The target is acyl carrier protein from Burkholderiales, and the chain shown may be one domain of it.

Target sequence: MSNVENKVGAITLEQVAEVVAKRFKLKIERIVEEATLEELGFDSLSQVDLALLLEKKLDIKIPDAELAKINSIGDILQFANAELV

Starting design, a 92-residue minibinder and the first parent: SVLMVTFLRVVVYVLRIIEEVSNGRPPDKETVRGLLESIDSLAELAKNDPELLKIILELRKAVEKHGGKFPDEQIAEIVKIINRIAKEMAKQ

Structures and rankings alike come from a structure prediction model, which judges how well it expects the two proteins to bind; nothing here has been measured in a lab.

Step 1. What happens when two arginines on the binder's first helix lose their charge together, through the mutations Arg9→Gln and Arg16→Val?

Prediction: the double mutant ranks far worse, so the parent stays as it is. In the parent, binder Arg9 lies against the target's Val48 and Leu52 and forms a salt bridge with the target's Asp64. Binder Arg16 forms a salt bridge with the target's Asp49 and touches Leu52, although the target's Arg23, another positive charge, is close by. With both mutations in place the model no longer settles on a trustworthy complex, so the new contacts can't be read. A likely reason is the loss of positive charge facing the target's acids, but this step cannot say which arginine matters more.

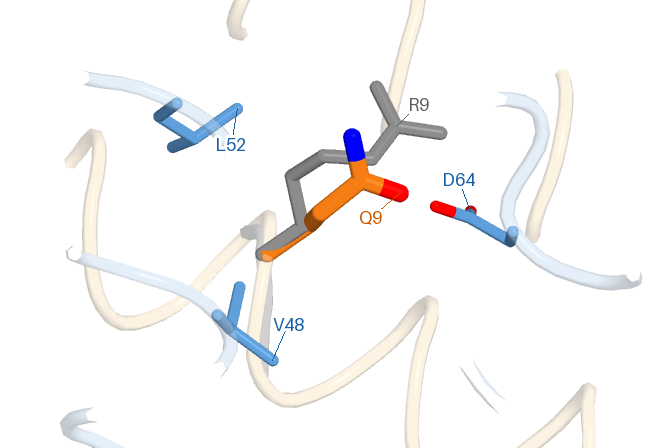
Gln9 (orange) laid onto the parent's pose over Arg9 (gray), with the target's Val48, Leu52 and Asp64 in blue. The close-ups each come from a single predicted structure, whose polar contacts are dashed; only those that persist from model to model count as bonds in the text.

Step 2. What if only the first of those arginines changes, with the single mutation Arg9→Gln on helix 1?

Prediction: this ranks far worse too, and the parent is kept. Here the effect belongs to one residue. Glutamine is polar but carries no charge, so it cannot replace the salt bridge that Arg9 makes with the target's Asp64. The model again gives no reliable placement for the mutant, so what Gln9 would touch remains unknown. The inference is that a positive charge is important at binder position 9.

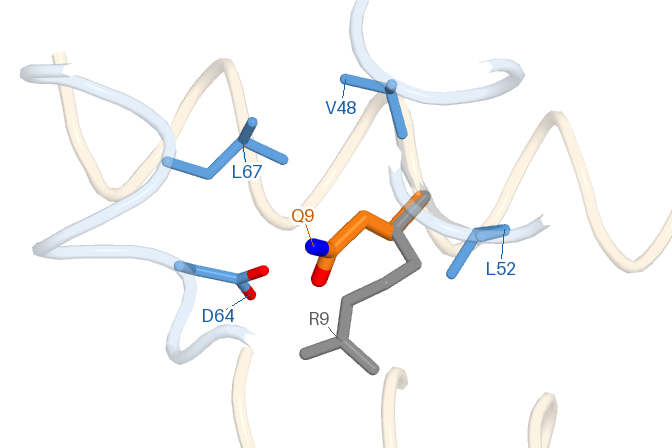
Gln9 (orange) laid onto the parent's pose over Arg9 (gray), with the target's Val48, Leu52, Asp64 and Leu67 in blue.

Step 3. Near the start of the same helix, what does trimming a side chain do, with the mutation Val5→Ala?

Prediction: the mutant ranks worse, and the parent does not change. Binder Val5 rests against the target's Leu67 and Ala68 and the neighboring Asp64. Alanine is also nonpolar but smaller, so it probably covers less of this greasy patch. That is an inference from size alone, because the model does not place the mutant complex with confidence.

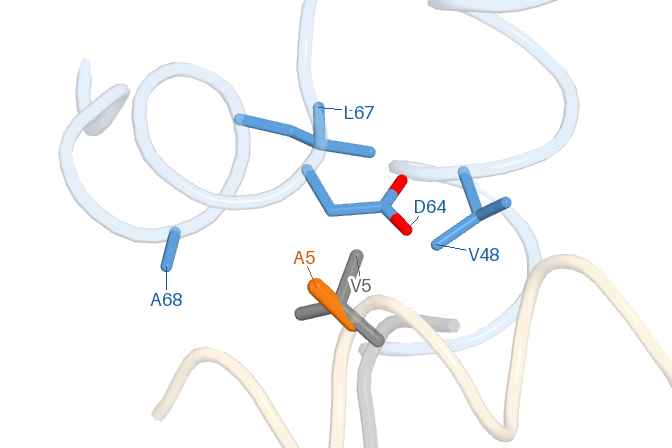
Ala5 (orange) in place of Val5 (gray), with the target's Val48, Asp64, Leu67 and Ala68 in blue.

Step 4. Can an aromatic residue on helix 1 become polar while an acid on helix 2 loses its charge? The mutations are Tyr13→Gln and Glu37→Asn.

Prediction: the pair ranks about the same as the parent, which is therefore retained. Binder Tyr13 lies against the target's Leu52, and Gln13 keeps only a marginal touch there. Binder residue 37 has no lasting contact with the target before or after. Elsewhere, binder Arg9 gains a salt bridge with the target's Glu55, and its side chain hydrogen-bonds to the backbone of the target's Ile62. The Tyr13 contact may simply be worth little, though the gains at Arg9 could also be hiding a small loss.

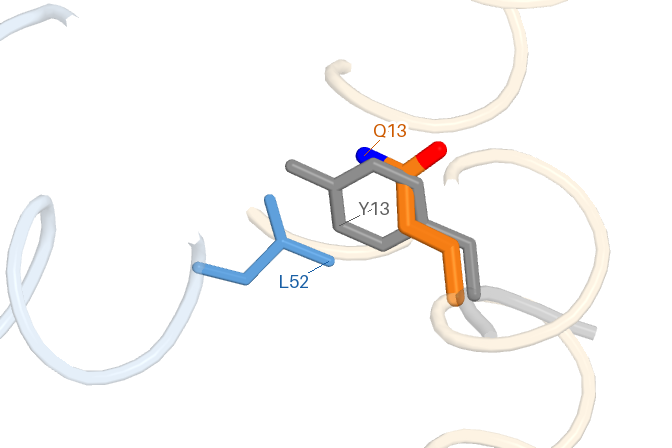
Gln13 (orange) in place of Tyr13 (gray), with the target's Leu52 in blue.

Step 5. What if the helix 2 acid becomes greasy instead, with the mutation Glu37→Leu?

Prediction: it ranks level with the parent, and nothing is carried forward. Neither Glu37 nor Leu37 holds a steady contact with the target, which fits the flat result. The model does show binder Arg9 pairing with the target's Glu55 and binder Val11 resting on the target's Leu45, but these additions bring no clear gain in rank.

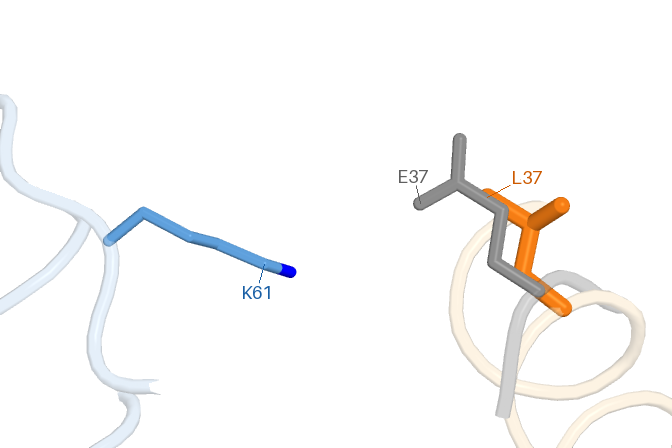
Leu37 (orange) in place of Glu37 (gray), with the target's Lys61 in blue.

Step 6. What do two larger changes of character on helix 1 do together: Val2→Phe, which adds an aromatic ring, and Arg9→Ile, which swaps charge for grease?

Prediction: the combination ranks far worse, and the parent stands. Binder Val2 sits against the target's Asp64 and Ala65, while Arg9 provides the salt bridge to Asp64 along with its contacts to Val48 and Leu52. The complex is not modelled confidently after the change, so there are no new contacts to interpret. Losing the charge at position 9 is a plausible cause, in line with step 2, but the larger residue at position 2 may contribute as well.

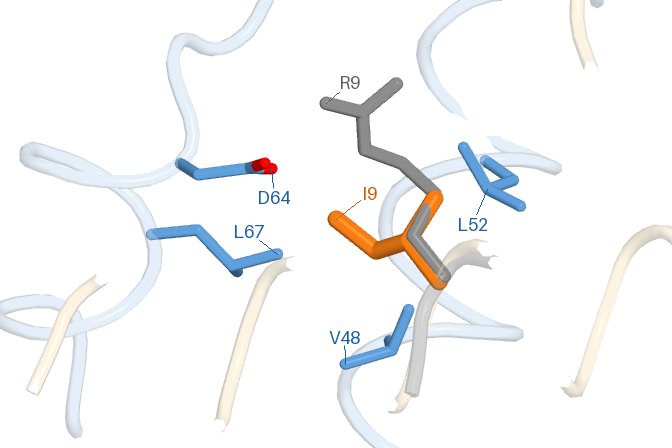
Ile9 (orange) laid onto the parent's pose over Arg9 (gray), with the target's Val48, Leu52, Asp64 and Leu67 in blue.

Step 7. What if helix 1 takes Val11→His, which brings in a polar ring, and Tyr13→Phe, which removes a hydroxyl?

Prediction: the double mutant ranks about equal to the parent, so the parent remains. Binder Val11 only grazes the target's Leu45, whereas His11 rests on it more firmly. Phe13 keeps the contact that Tyr13 makes with the target's Leu52. The tyrosine hydroxyl makes no recorded contact with the target, so its removal would be expected to cost little.

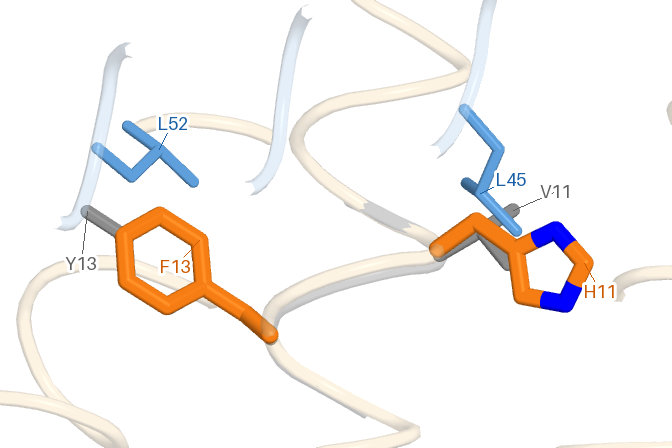
His11 and Phe13 (orange) in place of Val11 and Tyr13 (gray), with the target's Leu45 and Leu52 in blue.

Step 8. What happens when the second arginine on helix 1 becomes a large aromatic residue, with the mutation Arg16→Trp?

Prediction: this ranks far better, and the mutant becomes the new parent. Arg16 had a salt bridge with the target's Asp49 but also sat near the positive charge of the target's Arg23. Trp16 hydrogen-bonds to Asp49 and lies against both Leu52 and Leu53 of the target. Elsewhere, binder Arg9 now also pairs with the target's Glu55 and hydrogen-bonds through its side chain to the backbone of Ile62, while binder Val11 rests on Leu45. A reasonable inference is that tryptophan suits a site offering both greasy leucines and a polar partner, since it is large, aromatic and still able to hydrogen-bond.

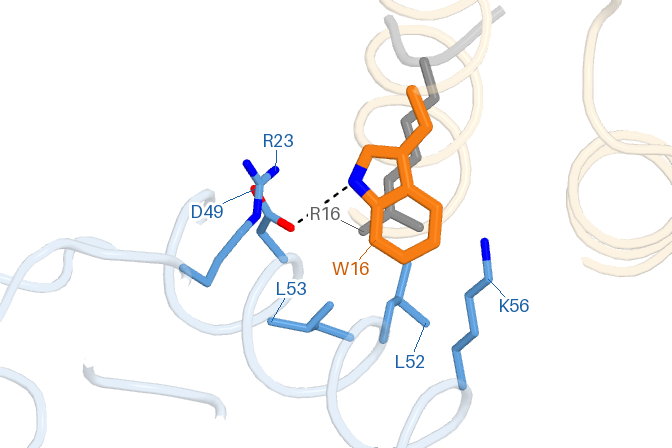
Trp16 (orange) in place of Arg16 (gray), with the target's Arg23, Asp49, Leu52, Leu53 and Lys56 in blue.

Step 9. On the binder's third helix, what does exchanging two charges do, with the mutations Glu51→Lys and Lys61→Glu?

Prediction: the rank hardly moves, and the parent with Trp16 is kept. Neither binder residue has a steady contact with the target, before or after. Reversing charges this far from the interface would be expected to have little direct effect.

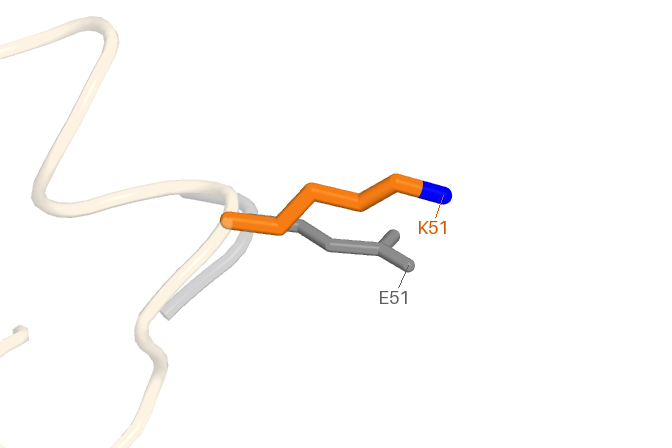
Lys51 (orange) in place of the binder's Glu51 (gray), with no target residue close enough to be drawn.

Step 10. What if the binder's first two residues both become aromatic, with Ser1→Trp in the leading loop and Val2→Tyr at the start of helix 1?

Prediction: the pair ranks worse, and the parent is unchanged. Tyr2 keeps the contact that Val2 makes with the target's Ala65, and residue 1 has no steady contact in either version. The losses are at neighboring positions: binder Val5 no longer rests on the target's Leu67 and Ala68, and binder Arg9 gives up its salt bridge with Glu55 while touching Val48 instead. Bulky rings here may disturb the neighbors' fit, but the step does not separate the two mutations.

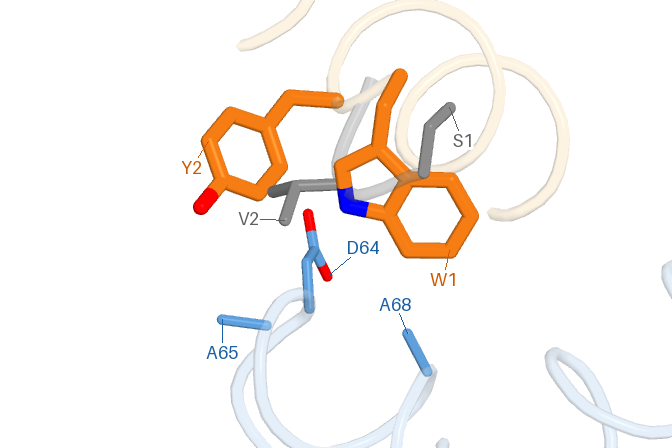
Trp1 and Tyr2 (orange) in place of Ser1 and Val2 (gray), with the target's Asp64, Ala65 and Ala68 in blue.

Step 11. What does a much milder change at the first loop residue do, with Ser1→Thr alone?

Prediction: it ranks worse, so the parent is not replaced. Serine and threonine are both small and both carry a hydroxyl, and neither touches the target steadily at this position. The contacts offer no explanation for the drop, and it is best left as an open question.

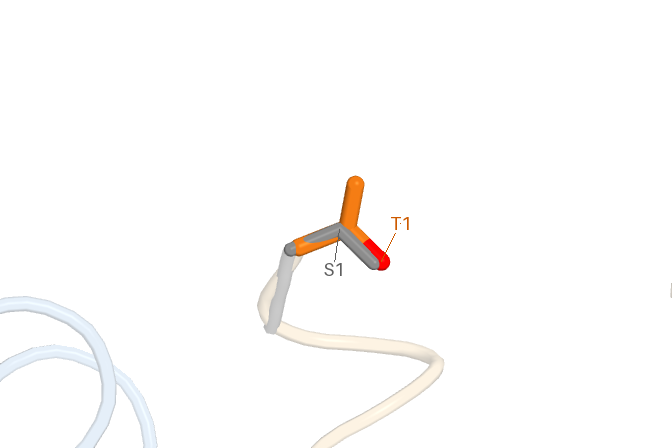
Thr1 (orange) in place of Ser1 (gray), with no target residue close enough to be drawn.

Step 12. One of the helix 3 charges has already been reversed alongside another. What happens with Lys61→Glu on its own?

Prediction: no real change in rank, and the parent carries on. The binder's residue 61 (not to be confused with the target's own Lys61) has no steady contact as lysine or as glutamate. Tested alone, the charge reversal appears neutral, as might be expected for a side chain away from the target.

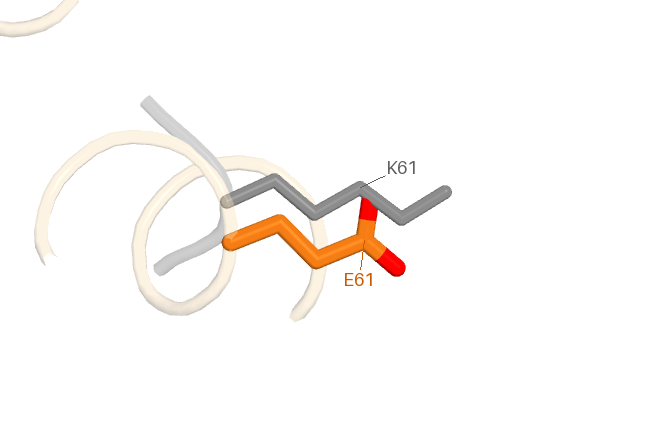
Glu61 (orange) in place of the binder's Lys61 (gray), with no target residue close enough to be drawn.

Step 13. What if two nonpolar contact residues on helix 1 are exchanged for other nonpolar ones, Val5→Leu and Trp16→Phe?

Prediction: the double mutant ranks far worse, and the parent holds. Leu5 still touches the target's Asp64 and Ala68 but loses Leu67. Phe16 keeps Leu52 but loses both Leu53 and the hydrogen bond to Asp49. Binder Val2 also comes away from the target's Ala65, while binder Arg9 picks up Val48. Phenylalanine is aromatic but cannot hydrogen-bond through its side chain, which probably hurts, though the share due to Leu5 is unknown.

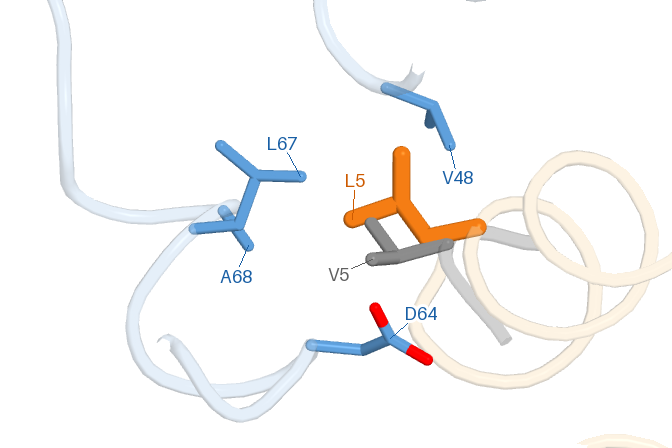
Leu5 (orange) in place of Val5 (gray), with the target's Val48, Asp64, Leu67 and Ala68 in blue.

Step 14. What if two helix 1 positions turn more hydrophilic, with Leu8→Gln and Tyr13→Arg?

Prediction: together they rank far worse, leaving the parent in place. Gln8 still reaches everything Leu8 touches on the target, namely Ser44, Leu45 and Val48, and even adds a hydrogen bond to Ser44. Arg13 still lies against Leu52, and binder Arg9 gains Val48. Contacts are therefore kept while the rank falls steeply. One possible reason is that polar glutamine is a poorer match than leucine for the greasy Leu45 and Val48, but Arg13 could share the blame.

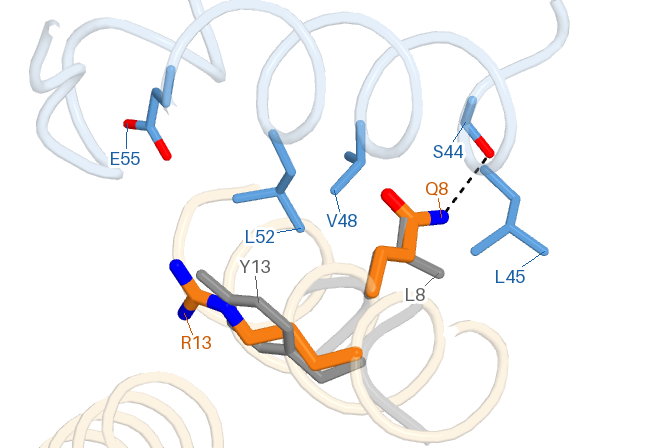
Gln8 and Arg13 (orange) in place of Leu8 and Tyr13 (gray), with the target's Ser44, Leu45, Val48, Leu52 and Glu55 in blue.

Step 15. Does more aromatic bulk on helix 1 help, with Val5→Phe and Tyr13→Trp?

Prediction: no, the pair ranks far worse, and the parent survives. Phe5 holds on to the target's Asp64, Leu67 and Ala68 and reaches Val48 too, while Trp13 stays on Leu52. Binder Arg9 also touches Val48. By contacts alone this looks like an improvement, so the list does not explain the fall. The larger side chains may fit poorly, but neither mutation is tested separately here.

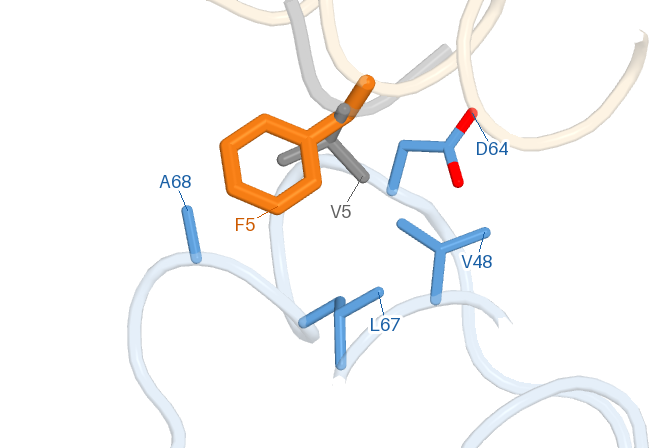
Phe5 (orange) in place of Val5 (gray), with the target's Val48, Asp64, Leu67 and Ala68 in blue.

Step 16. What if two helix 1 positions take branched, greasy side chains, with Val11→Leu and Trp16→Ile?

Prediction: the combination ranks worse, and the parent keeps its Trp16. Leu11 rests on the target's Leu45 just as Val11 does. Ile16, by contrast, has no steady contact, so the hydrogen bond to Asp49 and the packing against Leu52 and Leu53 all disappear. New touches from binder Val2 to Asp64 and from binder Arg9 to Val48 do not make up the difference. Isoleucine is smaller than tryptophan and cannot hydrogen-bond through its side chain, which probably accounts for much of the loss.

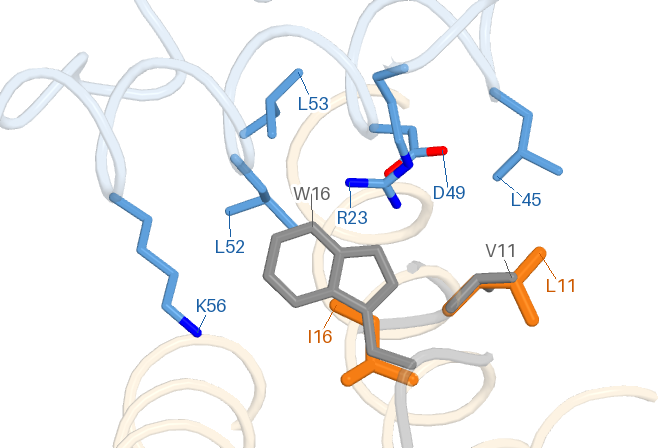
Leu11 and Ile16 (orange) in place of Val11 and Trp16 (gray), with the target's Arg23, Leu45, Asp49, Leu52, Leu53 and Lys56 in blue.

Step 17. Could an aromatic residue with a hydroxyl do the work at position 9 of helix 1, through the mutation Arg9→Tyr?

Prediction: it ranks far worse, and the parent is retained. In this parent, binder Arg9 forms salt bridges with the target's Glu55 and Asp64, hydrogen-bonds through its side chain to the backbone of Ile62, and lies against Leu52. It does all this despite sitting near the target's positively charged Lys61. Tyrosine can hydrogen-bond and pack, but it has no positive charge to offer the two acids. The model gives no dependable pose for the mutant, so its actual contacts stay unknown.

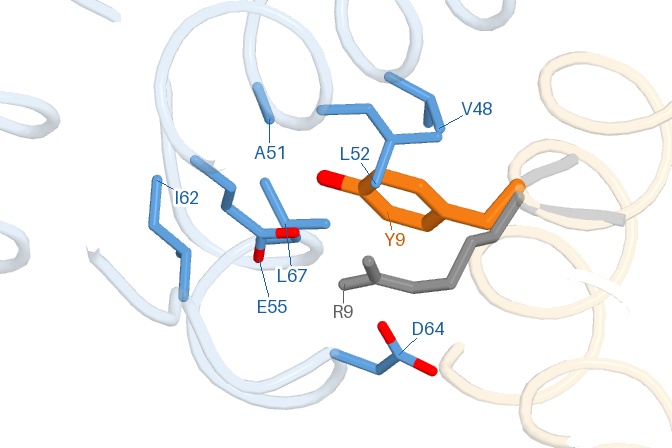
Tyr9 (orange) laid onto the parent's pose over Arg9 (gray), with the target's Val48, Ala51, Leu52, Glu55, Ile62, Asp64 and Leu67 in blue.

Step 18. What do two modest changes at helix 1 positions do, with Leu3→Met and Val10→Thr?

Prediction: the pair ranks better, and it becomes the parent. Neither position has a steady contact with the target, before or after the change, so the interface does not explain the gain. An indirect effect within the binder is possible but not shown, and the two mutations cannot be credited separately.

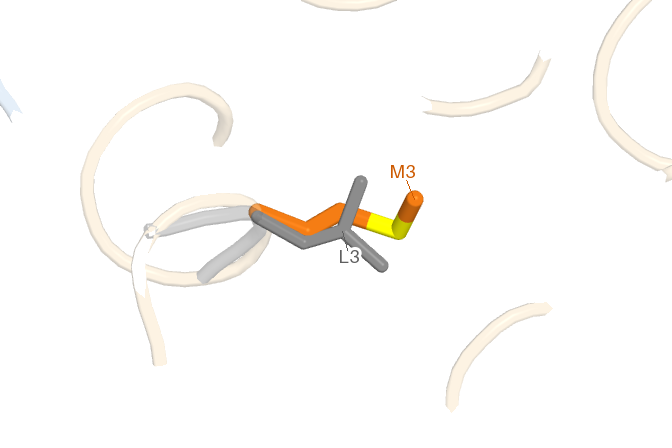
Met3 (orange) in place of Leu3 (gray), with no target residue close enough to be drawn.

The overall best design is this last parent: the starting sequence with Arg16→Trp, Leu3→Met and Val10→Thr. It ranks far better than the start, and its interface is modelled with confidence.

Final design: SVMMVTFLRTVVYVLWIIEEVSNGRPPDKETVRGLLESIDSLAELAKNDPELLKIILELRKAVEKHGGKFPDEQIAEIVKIINRIAKEMAKQ

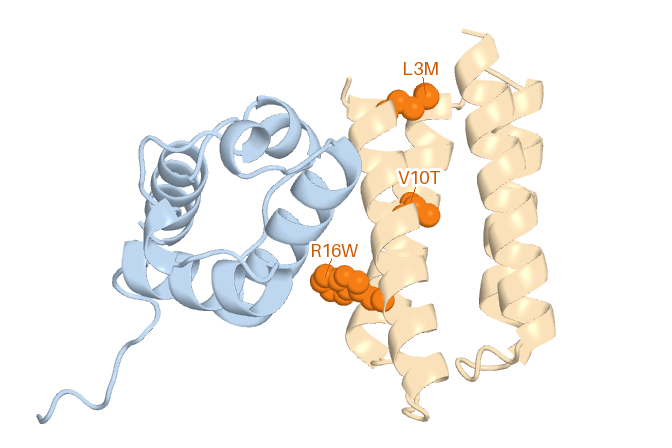
The whole final complex, with the target in pale blue, the binder in pale orange, and the side chains that differ from the start as orange spheres.

What does this target want from a binder? The predictions favor a single helix, the binder's first, laid against a greasy strip edged with acids. Position 9 wants arginine: glutamine and tyrosine each rank far worse alone, and isoleucine does so alongside another mutation. Its partners are the target's Asp64 and Glu55, so a positive charge appears to be the key feature.

Position 16 favors tryptophan, which combines packing on the target's Leu52 and Leu53 with a hydrogen bond to Asp49. Phenylalanine and isoleucine both fall behind it, although each is tested with a second mutation.

Position 5 favors valine, facing the target's Leu67 and Ala68. Alanine ranks worse by itself; leucine and phenylalanine appear only in pairs that rank far worse, so the case against larger residues is suggestive. Position 8 probably wants a greasy side chain such as leucine against Leu45 and Val48, but that rests on one paired step. Small, nonpolar valine at position 2 also looks sensible, with the same caution.

Position 13 is more forgiving, since glutamine and phenylalanine hold level in paired steps made before Trp16 arrives. Position 11 accepts histidine in a similar test. Positions 37 and 61, away from the target, tolerate the changes tried. Distance is no guarantee of neutrality, however: Ser1→Thr ranks worse, and the Leu3 and Val10 pair ranks better, without any contact to explain either.

The things to avoid are removing the positive charge at position 9, giving up tryptophan at position 16, and assuming that more contacts or more bulk must mean stronger predicted binding.